A minibinder against region 4 of Anaerococcus sigma-70

The starting design was a 69-residue minibinder that laid two helices, its second and fourth, across a mostly helical face of its target, region 4 of sigma-70 from Anaerococcus. All structures here were modeled, and every binding outcome is a prediction drawn from those models, not a measurement.

Target sequence: MVVLDYDKLRSANKDKERIYIVKSRLRNYGQDLAIKEAIEAKISMLEDSLSIGASWSSSDAVKGGGSKQEDKMVGVFDDVVSLRRTLMQIDLDTRAISFAIKGLSKEELFIVKNMWMTESKAEAMSFQEVADRLHYSKSTVRRMSDRALLYIYKRLYLIEGPDVDVR

Starting design: LEEFIRRLEGQSSSRQLVDALLEARDIYSNLGEPYWDDDDDDDDPEAKKIVEEADRMFKLAKDAFENFV

Modelled complex:
């Protein structure tokens, strides 16, 4: 007669919830990298515009009158400030994920990056594709994935101790 | 999707477009487990369509942001 252990059942449900949370965070990270790159390019373009406009404003400022060009320059400057604020928030979020994955093995990192951290679902590898590439069974890849995701959860959300760092 | 496209067409600033892009990202990242089928049997065409739509929303918002002058 098999007796179910309540603690084992409750631990398994907790693990499933933690894996779900981490997968959502990793999908977010995959798109955040693309957003960061787009914002950086826009800021660079806008700052070039400010440099050209600042040269012209310096010439016009001698006259002491306001102009439509000055209003336009203020608008562009405000856009750059707003975009840099957004960029800083994205950088903080992506840095948290970057630190959380540092302790993963090479194979675990391959699994996580190619299955859970892609910019789109179309780019994501399936368990079978990863299993074929790494020469493991699907069940082995799934077990490695679950372990890696729970490790990431621990690094992101739990109070750090020597055990986390030792890995 | 059609409402989101209309919103992109009505946006008139980089700030508005980046907000739409972050919204598309949140929609994509918060899709539930049925939409992210981890098994090799990927035979739910409605879930696949919803994921493809979320991917398209993100790409459209990113393109609108990058092309805004």
């Amino acid at each position: 007669m098999v007796v179910l252990d309540y603690d084992k059942l409750r631990s398994a449900n907790k693990d499933k919830e933690r894996i779900y949370i981490v997968k959502s965070r990793l999908r977010n990270y995959g798109q955040d990298l693309a957003i960061k790159e787009a914002i950086e390019a826009k800021i660079s373009m806008l700052e070039d515009s400010l440099s050209i406009g600042a040269s012209w404003s310096s010439s016009d400022a001698v006259k002491g009158g306001g102009s439509k060009q000055e209003d336009k320059m203020v608008g562009v400057f405000d856009d750059v400030v707003s975009l840099r604020r957004t960029l800083m928030q994205i950088d903080l979020d992506t840095r948290a994920i970057s630190f959380a994955i540092k302790g993963l093995s090479k194979e675990e990192l391959f699994i996580v990056k190619n299955m859970w951290m892609t910019e789109s679902k179309a780019e994501a590898m399936s368990f079978q594709e990863v299993a074929d590439r790494l020469h493991y069974s699907k069940s082995t890849v799934r077990r490695m994935s679950d372990r890696a995701l729970l490790y990431i959860y621990k690094r992101l959300y739990l109070i750090e101790g020597p055990d986390v760092d030792v890995r | 999707l059609e409402e989101f496209i209309r919103r992109l067409e009505g946006q008139s600033s980089s700030r508005q477009l980046v907000d739409a892009l972050l919204e598309a990202r949140d929609i994509y990242s918060n899709l539930g487990e049925p939409y992210w089928d981890d098994d090799d049997d990927d035979d739910d065409p409605e879930a696949k369509k919803i994921v493809e739509e979320a991917d398209r929303m993100f790409k459209l918002a990113k393109d609108a942001f990058e092309n805004f002058v």

The binder's Val18, Leu21, Phe58 and Phe65 covered a nonpolar stretch of the target that included Ala34, Ile35, Ala38, Ile39 and Leu83. Beside it, binder Arg25 lay over target Ile35 and formed a salt bridge with target Asp32. At one end, the binder's C-terminal backbone hydrogen-bonded to target Lys42. At the other, binder residues 28 to 31 met the target around Ser24 and Arg27, and an aspartate-rich segment reached toward target Lys121 and Arg142. Each design below was made from the best one so far, the parent, and compared with it.

Asn30→Ile/Leu31→Glu was predicted to weaken binding. The binder's Asn30 had hydrogen-bonded to target Ser24, which an isoleucine side chain cannot do, and Ile30 only grazed Tyr20 and Ser24. Position 31 also lost its backbone hydrogen bond to target Arg27. Either substitution could have been responsible, and the starting design remained the parent.

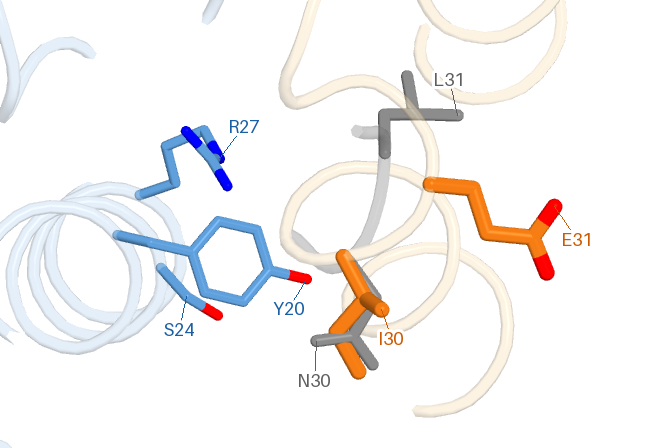
Asn30→Ile/Leu31→Glu beside target Tyr20, Ser24 and Arg27, with old side chains in gray, new ones in orange and target residues in blue. These views use one predicted model apiece and draw its polar contacts as dashes; the text goes by what most predictions agree on, which may be fewer bonds.

Glu33→Ala/Pro34→Glu left predicted binding about where it was and was not kept. In this binder loop, Glu33 had brushed target Tyr20 and Lys23, whereas Ala33 settled against Tyr20. Neither residue at 34 held a steady contact, so the loop seemed to contribute little here.

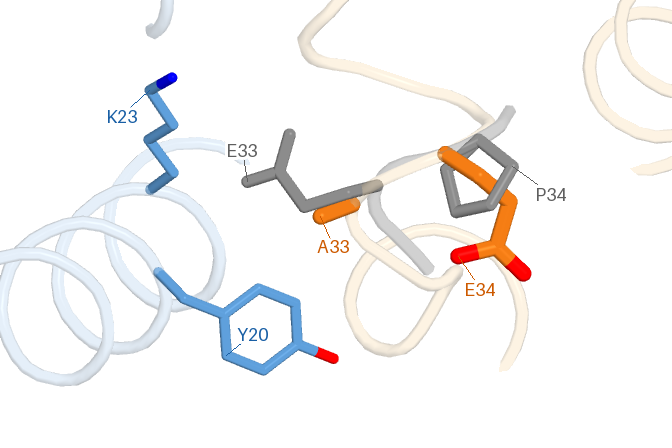
Glu33→Ala/Pro34→Glu with target Tyr20 and Lys23.

Val18→Tyr/Asp37→Glu was predicted to bind far worse. The binder's Val18 had fitted against target Ile39 and Leu83; the tyrosine kept Ile39 but exchanged Leu83 for Thr86, and binder Glu66 lost its backbone bond to target Lys42. Glu37 merely skimmed target Lys121. A large, polar-tipped ring probably sat badly in a space suited to a compact aliphatic group, though it was not tested alone.

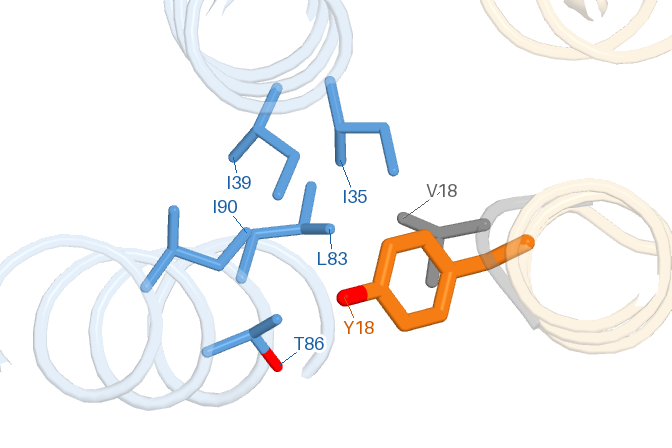
Val18→Tyr among target Ile35, Ile39, Leu83, Thr86 and Ile90.

Ser29→Met/Glu33→Asp underperformed in silico. The binder's small Ser29 had lain close to the target, its backbone bonded to Ser24 and Arg27. Methionine gave up those bonds and leaned on the target's own Arg25 and Asn28, while Asp33 made no lasting contact. The binder's Tyr28 and Asn30 lost hydrogen bonds too, suggesting that the longer side chain had displaced this end of the helix.

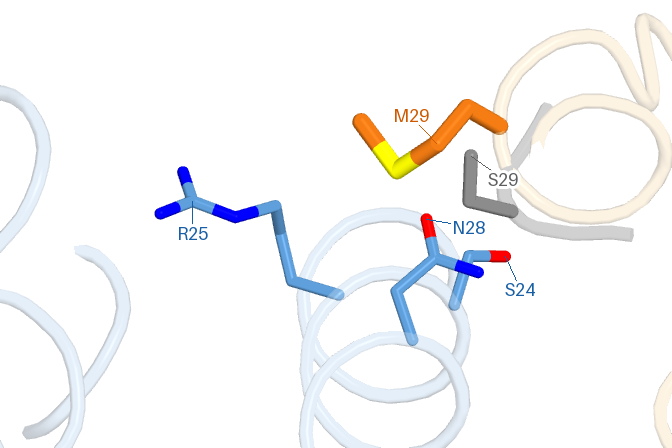
Ser29→Met near target Ser24, Arg25 and Asn28, with the old binder superposed on the new pose.

For Asp40→Val/Lys62→Arg, the predicted effect was negative. Val40 gained packing on target Lys121 and Ser126, where the aspartate had made only glancing contact, but Arg62 scarcely reached the target Ala34 that Lys62 had rested on. Binder Tyr28 and Asp55 both came away from target Ser120. The new packing apparently did not make up for the lost fit or the removal of an acid near basic target residues.

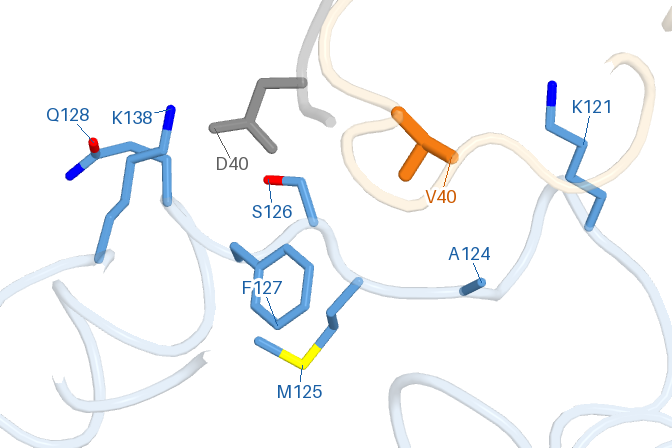
Asp40→Val near target Lys121, Ser126, Gln128 and Lys138.

Ser29→Tyr/Trp36→Tyr was expected to be a weaker binder. Tyr29 touched only target Asn28, without serine's backbone bonds, and Tyr36 kept target Lys121 but lost the Arg27 that the broader tryptophan had also covered. As with methionine at 29, the binder's Tyr28 and Asn30 lost their hydrogen bonds. The repeated pattern suggested that position 29 had little room for bulk.

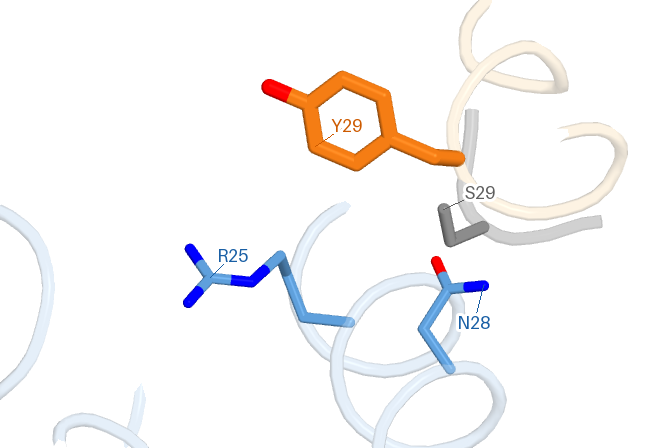
Ser29→Tyr near target Arg25 and Asn28, with the old binder superposed on the new pose.

Asp40→Thr/Asp55→Lys was predicted to weaken binding greatly. The binder's Asp55 had packed on target Ser120 and hydrogen-bonded to the backbone of Lys121. Lys55 hardly met Ser120, Thr40 found no steady partner, and binder Tyr28 and Val51 lost their hold on the same target segment. Removing two acids and placing a long, positive side chain near target Lys121 plausibly disturbed the whole patch.

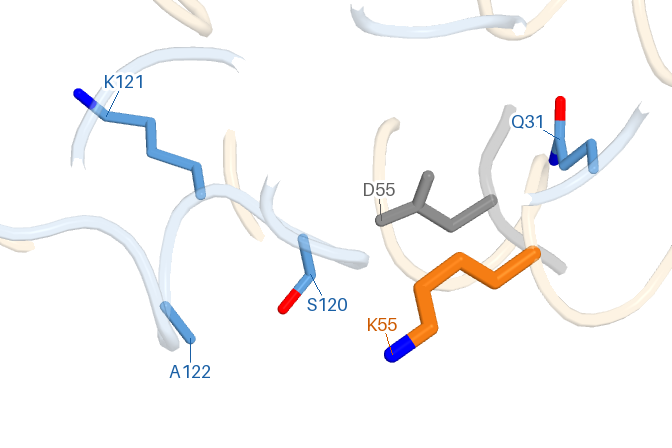
Asp55→Lys beside target Gln31, Ser120, Lys121 and Ala122.

With Leu21→Met/Leu31→Phe, predicted binding was essentially unchanged, and the parent stayed. Met21 covered target Ile35 as leucine had, consistent with their similar size and nonpolar character. Phe31 lost the backbone bond to target Arg27, while binder Glu33 gained a salt bridge to it. That backbone bond therefore appeared dispensable.

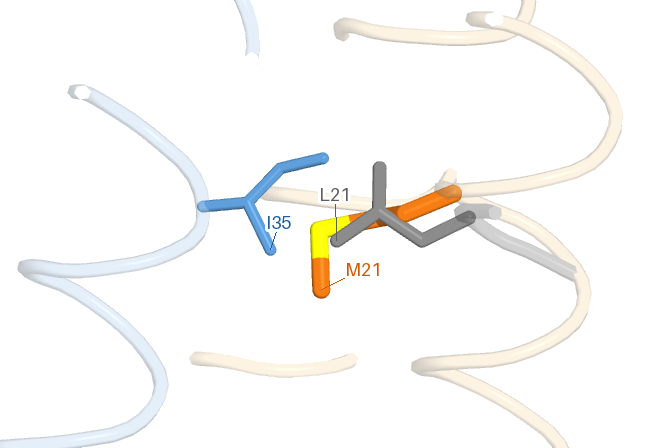
Leu21→Met against target Ile35.

Arg25→Tyr/Phe58→Asn was predicted to bind much worse, and the model could not place the binder with confidence. In the parent, both binder residues had lain on target Ile35, with Arg25 also pairing with Asp32 and Phe58 spanning Gln31, Ala34 and Glu119. Removing a charge pair and a broad ring together probably undermined the center of the interface, but no new contacts could be trusted.

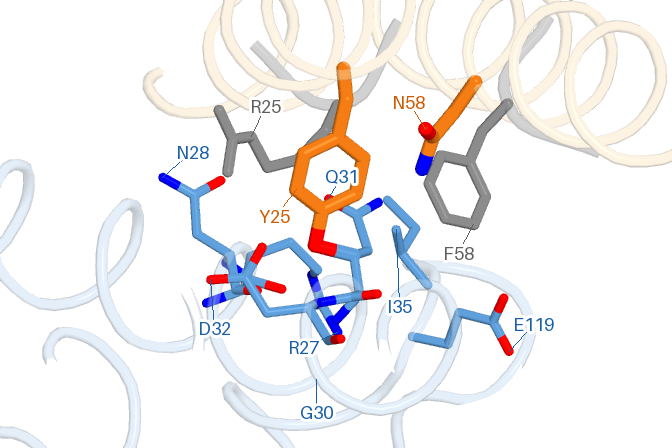
Arg25→Tyr/Phe58→Asn with target Asn28, Gln31, Asp32, Ile35 and Glu119.

Leu21→Arg/Arg25→Leu also underperformed by a wide margin in silico, again without a reliable pose. The swap preserved the binder's composition, but put a charge where leucine had covered target Ile35 and a hydrocarbon where arginine had paired with target Asp32. The inference was that each chemistry needed its own place along the helix.

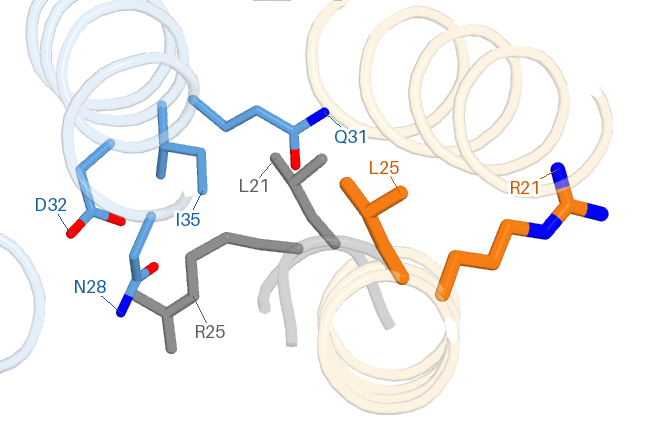
Leu21→Arg/Arg25→Leu near target Asn28, Gln31, Asp32 and Ile35, with the variant superposed on the parent's pose.

Glu33→Leu/Phe68→Leu had a negative predicted effect. Leu33 packed on target Tyr20, as alanine had without apparent harm, and Leu68 retained the backbone bond to target Lys42. Elsewhere, binder Val18 lost target Ile39 and Leu83, although binder Ser14 now reached Leu83. That loosening may have mattered, but the contacts at the substituted sites did not explain it.

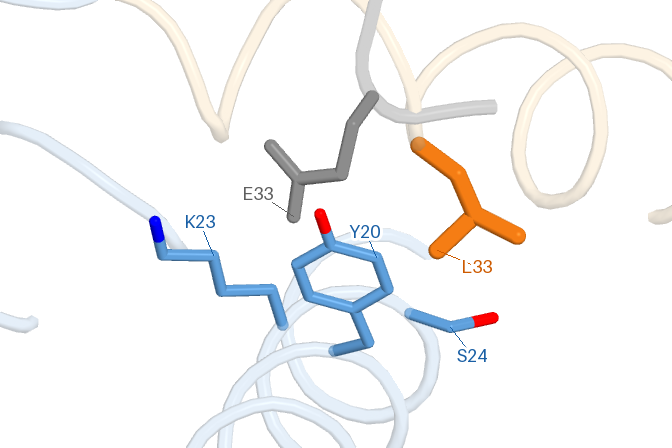
Glu33→Leu beside target Tyr20, Lys23 and Ser24.

Asn30→Gln/Phe65→Val was predicted to bind worse. The binder's Phe65 had filled the space among target Ala38, Ile39, Lys42 and Leu83, and valine kept only the backbone bond to Lys42. Gln30 lost the hydrogen bond to target Ser24. Several contacts appeared along the binder's second helix, but they seemed not to compensate, and the missing ring was the likelier cost.

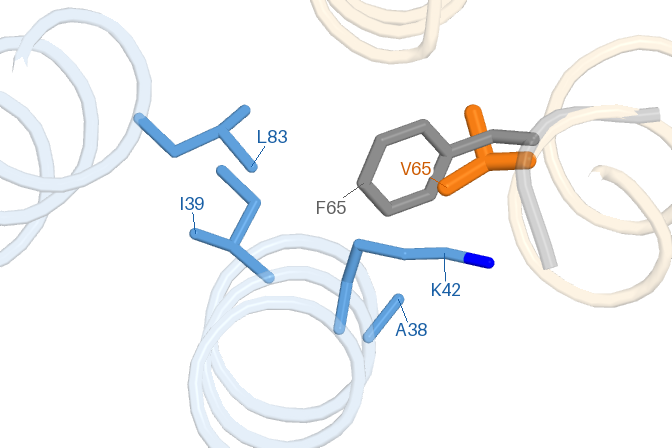
Phe65→Val among target Ala38, Ile39, Lys42 and Leu83.

Ala24→Leu/Asp55→Phe was expected to be a far weaker binder, and its placement on the target was uncertain. The binder's Ala24 had sat just within reach of target Gln31, and Asp55 against Ser120 and Lys121. Both substitutions added nonpolar bulk facing polar groups, so crowding was a reasonable guess that the uncertain pose could not confirm.

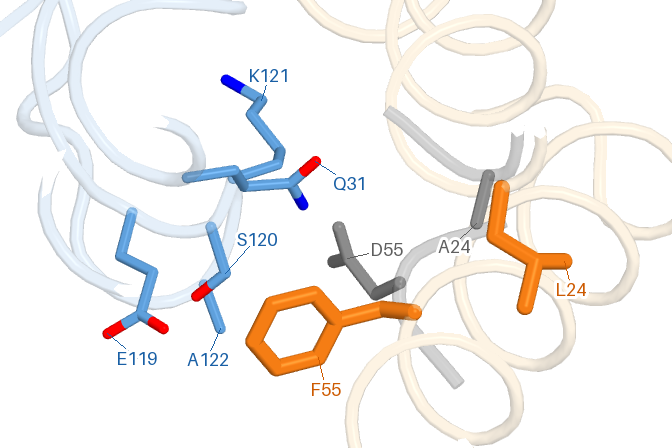
Ala24→Leu/Asp55→Phe with target Gln31, Glu119, Ser120 and Lys121.

Ser14→Ile/Phe58→Tyr was predicted to strengthen binding and became the parent. Ser14 had only grazed target Lys42, whereas isoleucine packed on Lys42, Leu46, Asp79 and Leu83, extending the nonpolar interface. Tyr58 lost target Ala34 but kept Gln31, Ile35 and Glu119, and added a hydrogen bond to Glu119, as its hydroxyl would allow. Binder Leu22 also reached target Ile35, and binder Lys62 paired with target Glu119. Both substitutions made chemical sense, and their shares could not be separated.

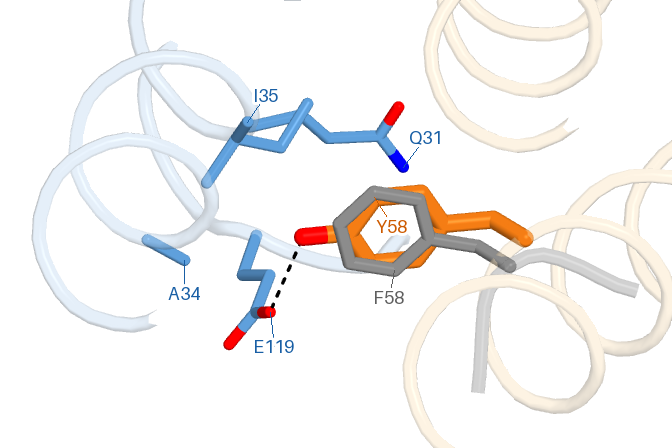
Phe58→Tyr with target Gln31, Ala34, Ile35 and Glu119.

Asn30→Gln/Asp41→Tyr performed about as well as this new parent in silico and was set aside. Gln30 traded the bond to target Ser24 for a backbone bond to target Tyr20. Tyr41 packed on target Lys121, where aspartate had made no steady contact, but binder Asp55 let go of Ser120 and Lys121. Gains and losses may have balanced.

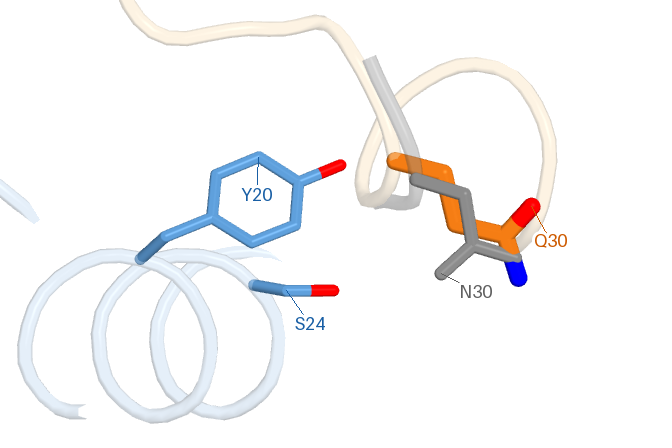
Asn30→Gln beside target Tyr20 and Ser24.

Asn30→Gln/Asp43→Asn made no appreciable predicted difference and was not retained. Gln30 again bonded through its backbone to target Tyr20, and position 43 stayed clear of the target. Glutamine thus looked acceptable at 30, at least in this parent, which pointed further toward Phe65→Val as the cause of the earlier predicted weakening.

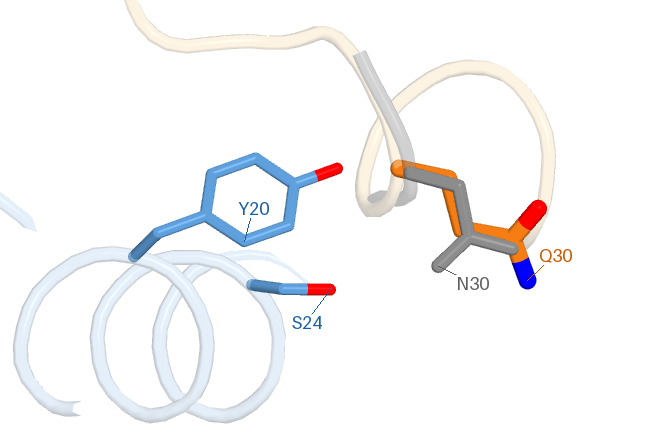
Asn30→Gln in this design, with target Tyr20 and Ser24.

Tyr28→Ala/Glu33→Gln was predicted to bind about as well as the parent, which was kept. Alanine gave up the tyrosine's packing on target Arg27, Gln31 and Ser120 and its bond to the Lys121 backbone. Meanwhile Gln33 packed on target Tyr20, Lys23 and Ser24, binder Ser29 bonded to target Asn28, and binder Asp37 paired with target Lys23. Either these compensated, or Tyr28 mattered less than its contacts implied.

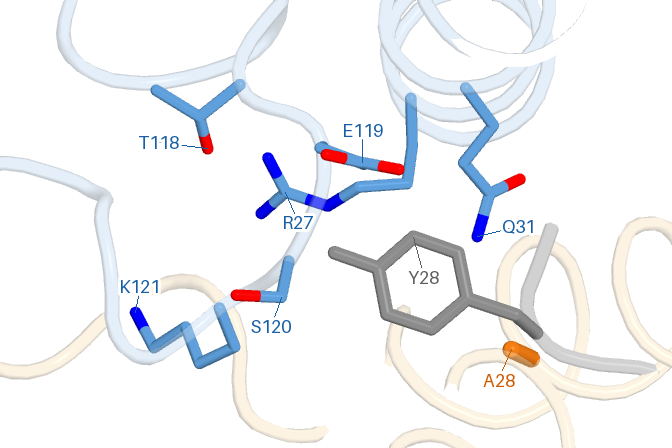
Tyr28→Ala near target Arg27, Gln31, Ser120 and Lys121.

The predicted effect of Ile14→Leu/Glu66→Phe was neutral, and neither substitution was carried forward. Leu14 kept target Lys42, Asp79 and Leu83 while losing Leu46, so either aliphatic shape seemed to serve. Phe66 lost the packing on target Ala38 but preserved the bond to Lys42, which came from the backbone and needed no particular side chain.

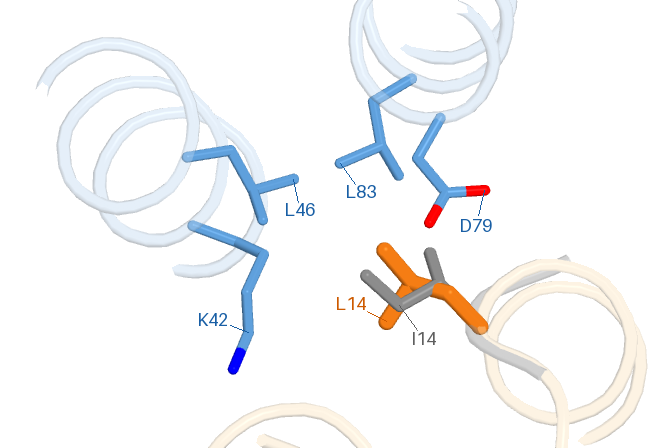
Ile14→Leu among target Lys42, Leu46, Asp79 and Leu83.

Leu17→His/Asp41→Tyr outperformed the parent in silico and replaced it. Tyr41 again packed on target Lys121, an aromatic ring being a good partner for a lysine's aliphatic stem, and binder Asp55 again released Ser120 and Lys121. Binder Asp39 gained a salt bridge with target Lys138. Neither leucine nor histidine at 17 held a target contact. Because Tyr41 had brought no predicted gain alongside Gln30, it could not take sole credit, and the contacts left the role of His17 unexplained.

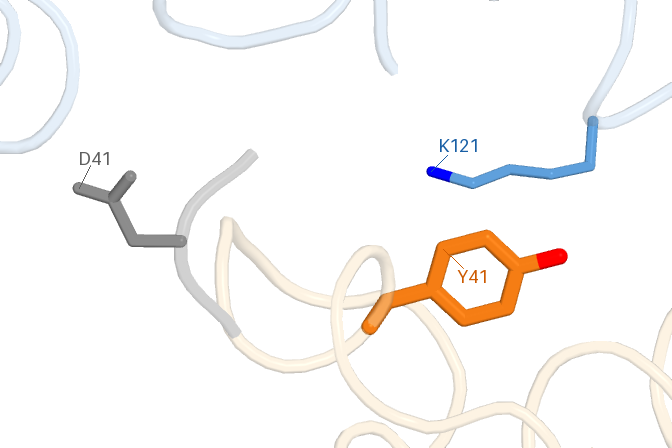
Asp41→Tyr against target Lys121, with the old binder superposed on the new pose.

That design was the best overall, carrying Ser14→Ile/Leu17→His/Asp41→Tyr/Phe58→Tyr. It was predicted to bind better than the start, with a confidently modeled interface in which binder Arg15 also hydrogen-bonded to target Ser82 and Thr86.

Final design: LEEFIRRLEGQSSIRQHVDALLEARDIYSNLGEPYWDDDDYDDDPEAKKIVEEADRMYKLAKDAFENFV

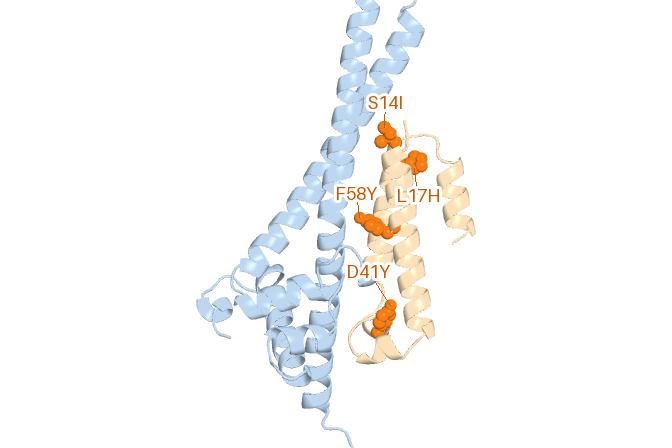
The whole final complex, with the target in pale blue, the binder in pale orange and the side chains that differ from the start as orange spheres.

Since substitutions came in pairs, the preferences at single positions remain inferences. The predictions favored continuous nonpolar cover of the target's Ile35, Ile39, Leu46 and Leu83. On the binder, that meant isoleucine or leucine at 14, a compact valine at 18, leucine or methionine at 21, and aromatic rings at 58 and 65, with tyrosine at 58 offering a hydrogen bond to target Glu119. They also favored arginine at binder position 25 opposite target Asp32, small residues at 24 and 29, an amide at 30, and a C-terminal backbone within reach of target Lys42. Near target Lys121, they favored keeping binder Asp40 and Asp55, even though Asp55's own contacts proved expendable, and they accommodated tyrosine at 41.

The changes to avoid, as modeled, were bulk at binder positions 18, 24 or 29, a charge at 21, loss of Arg25, small replacements for the rings at 58 or 65, and a large or positive residue at 55. Binder positions 28, 34, 43 and 66 appeared more forgiving.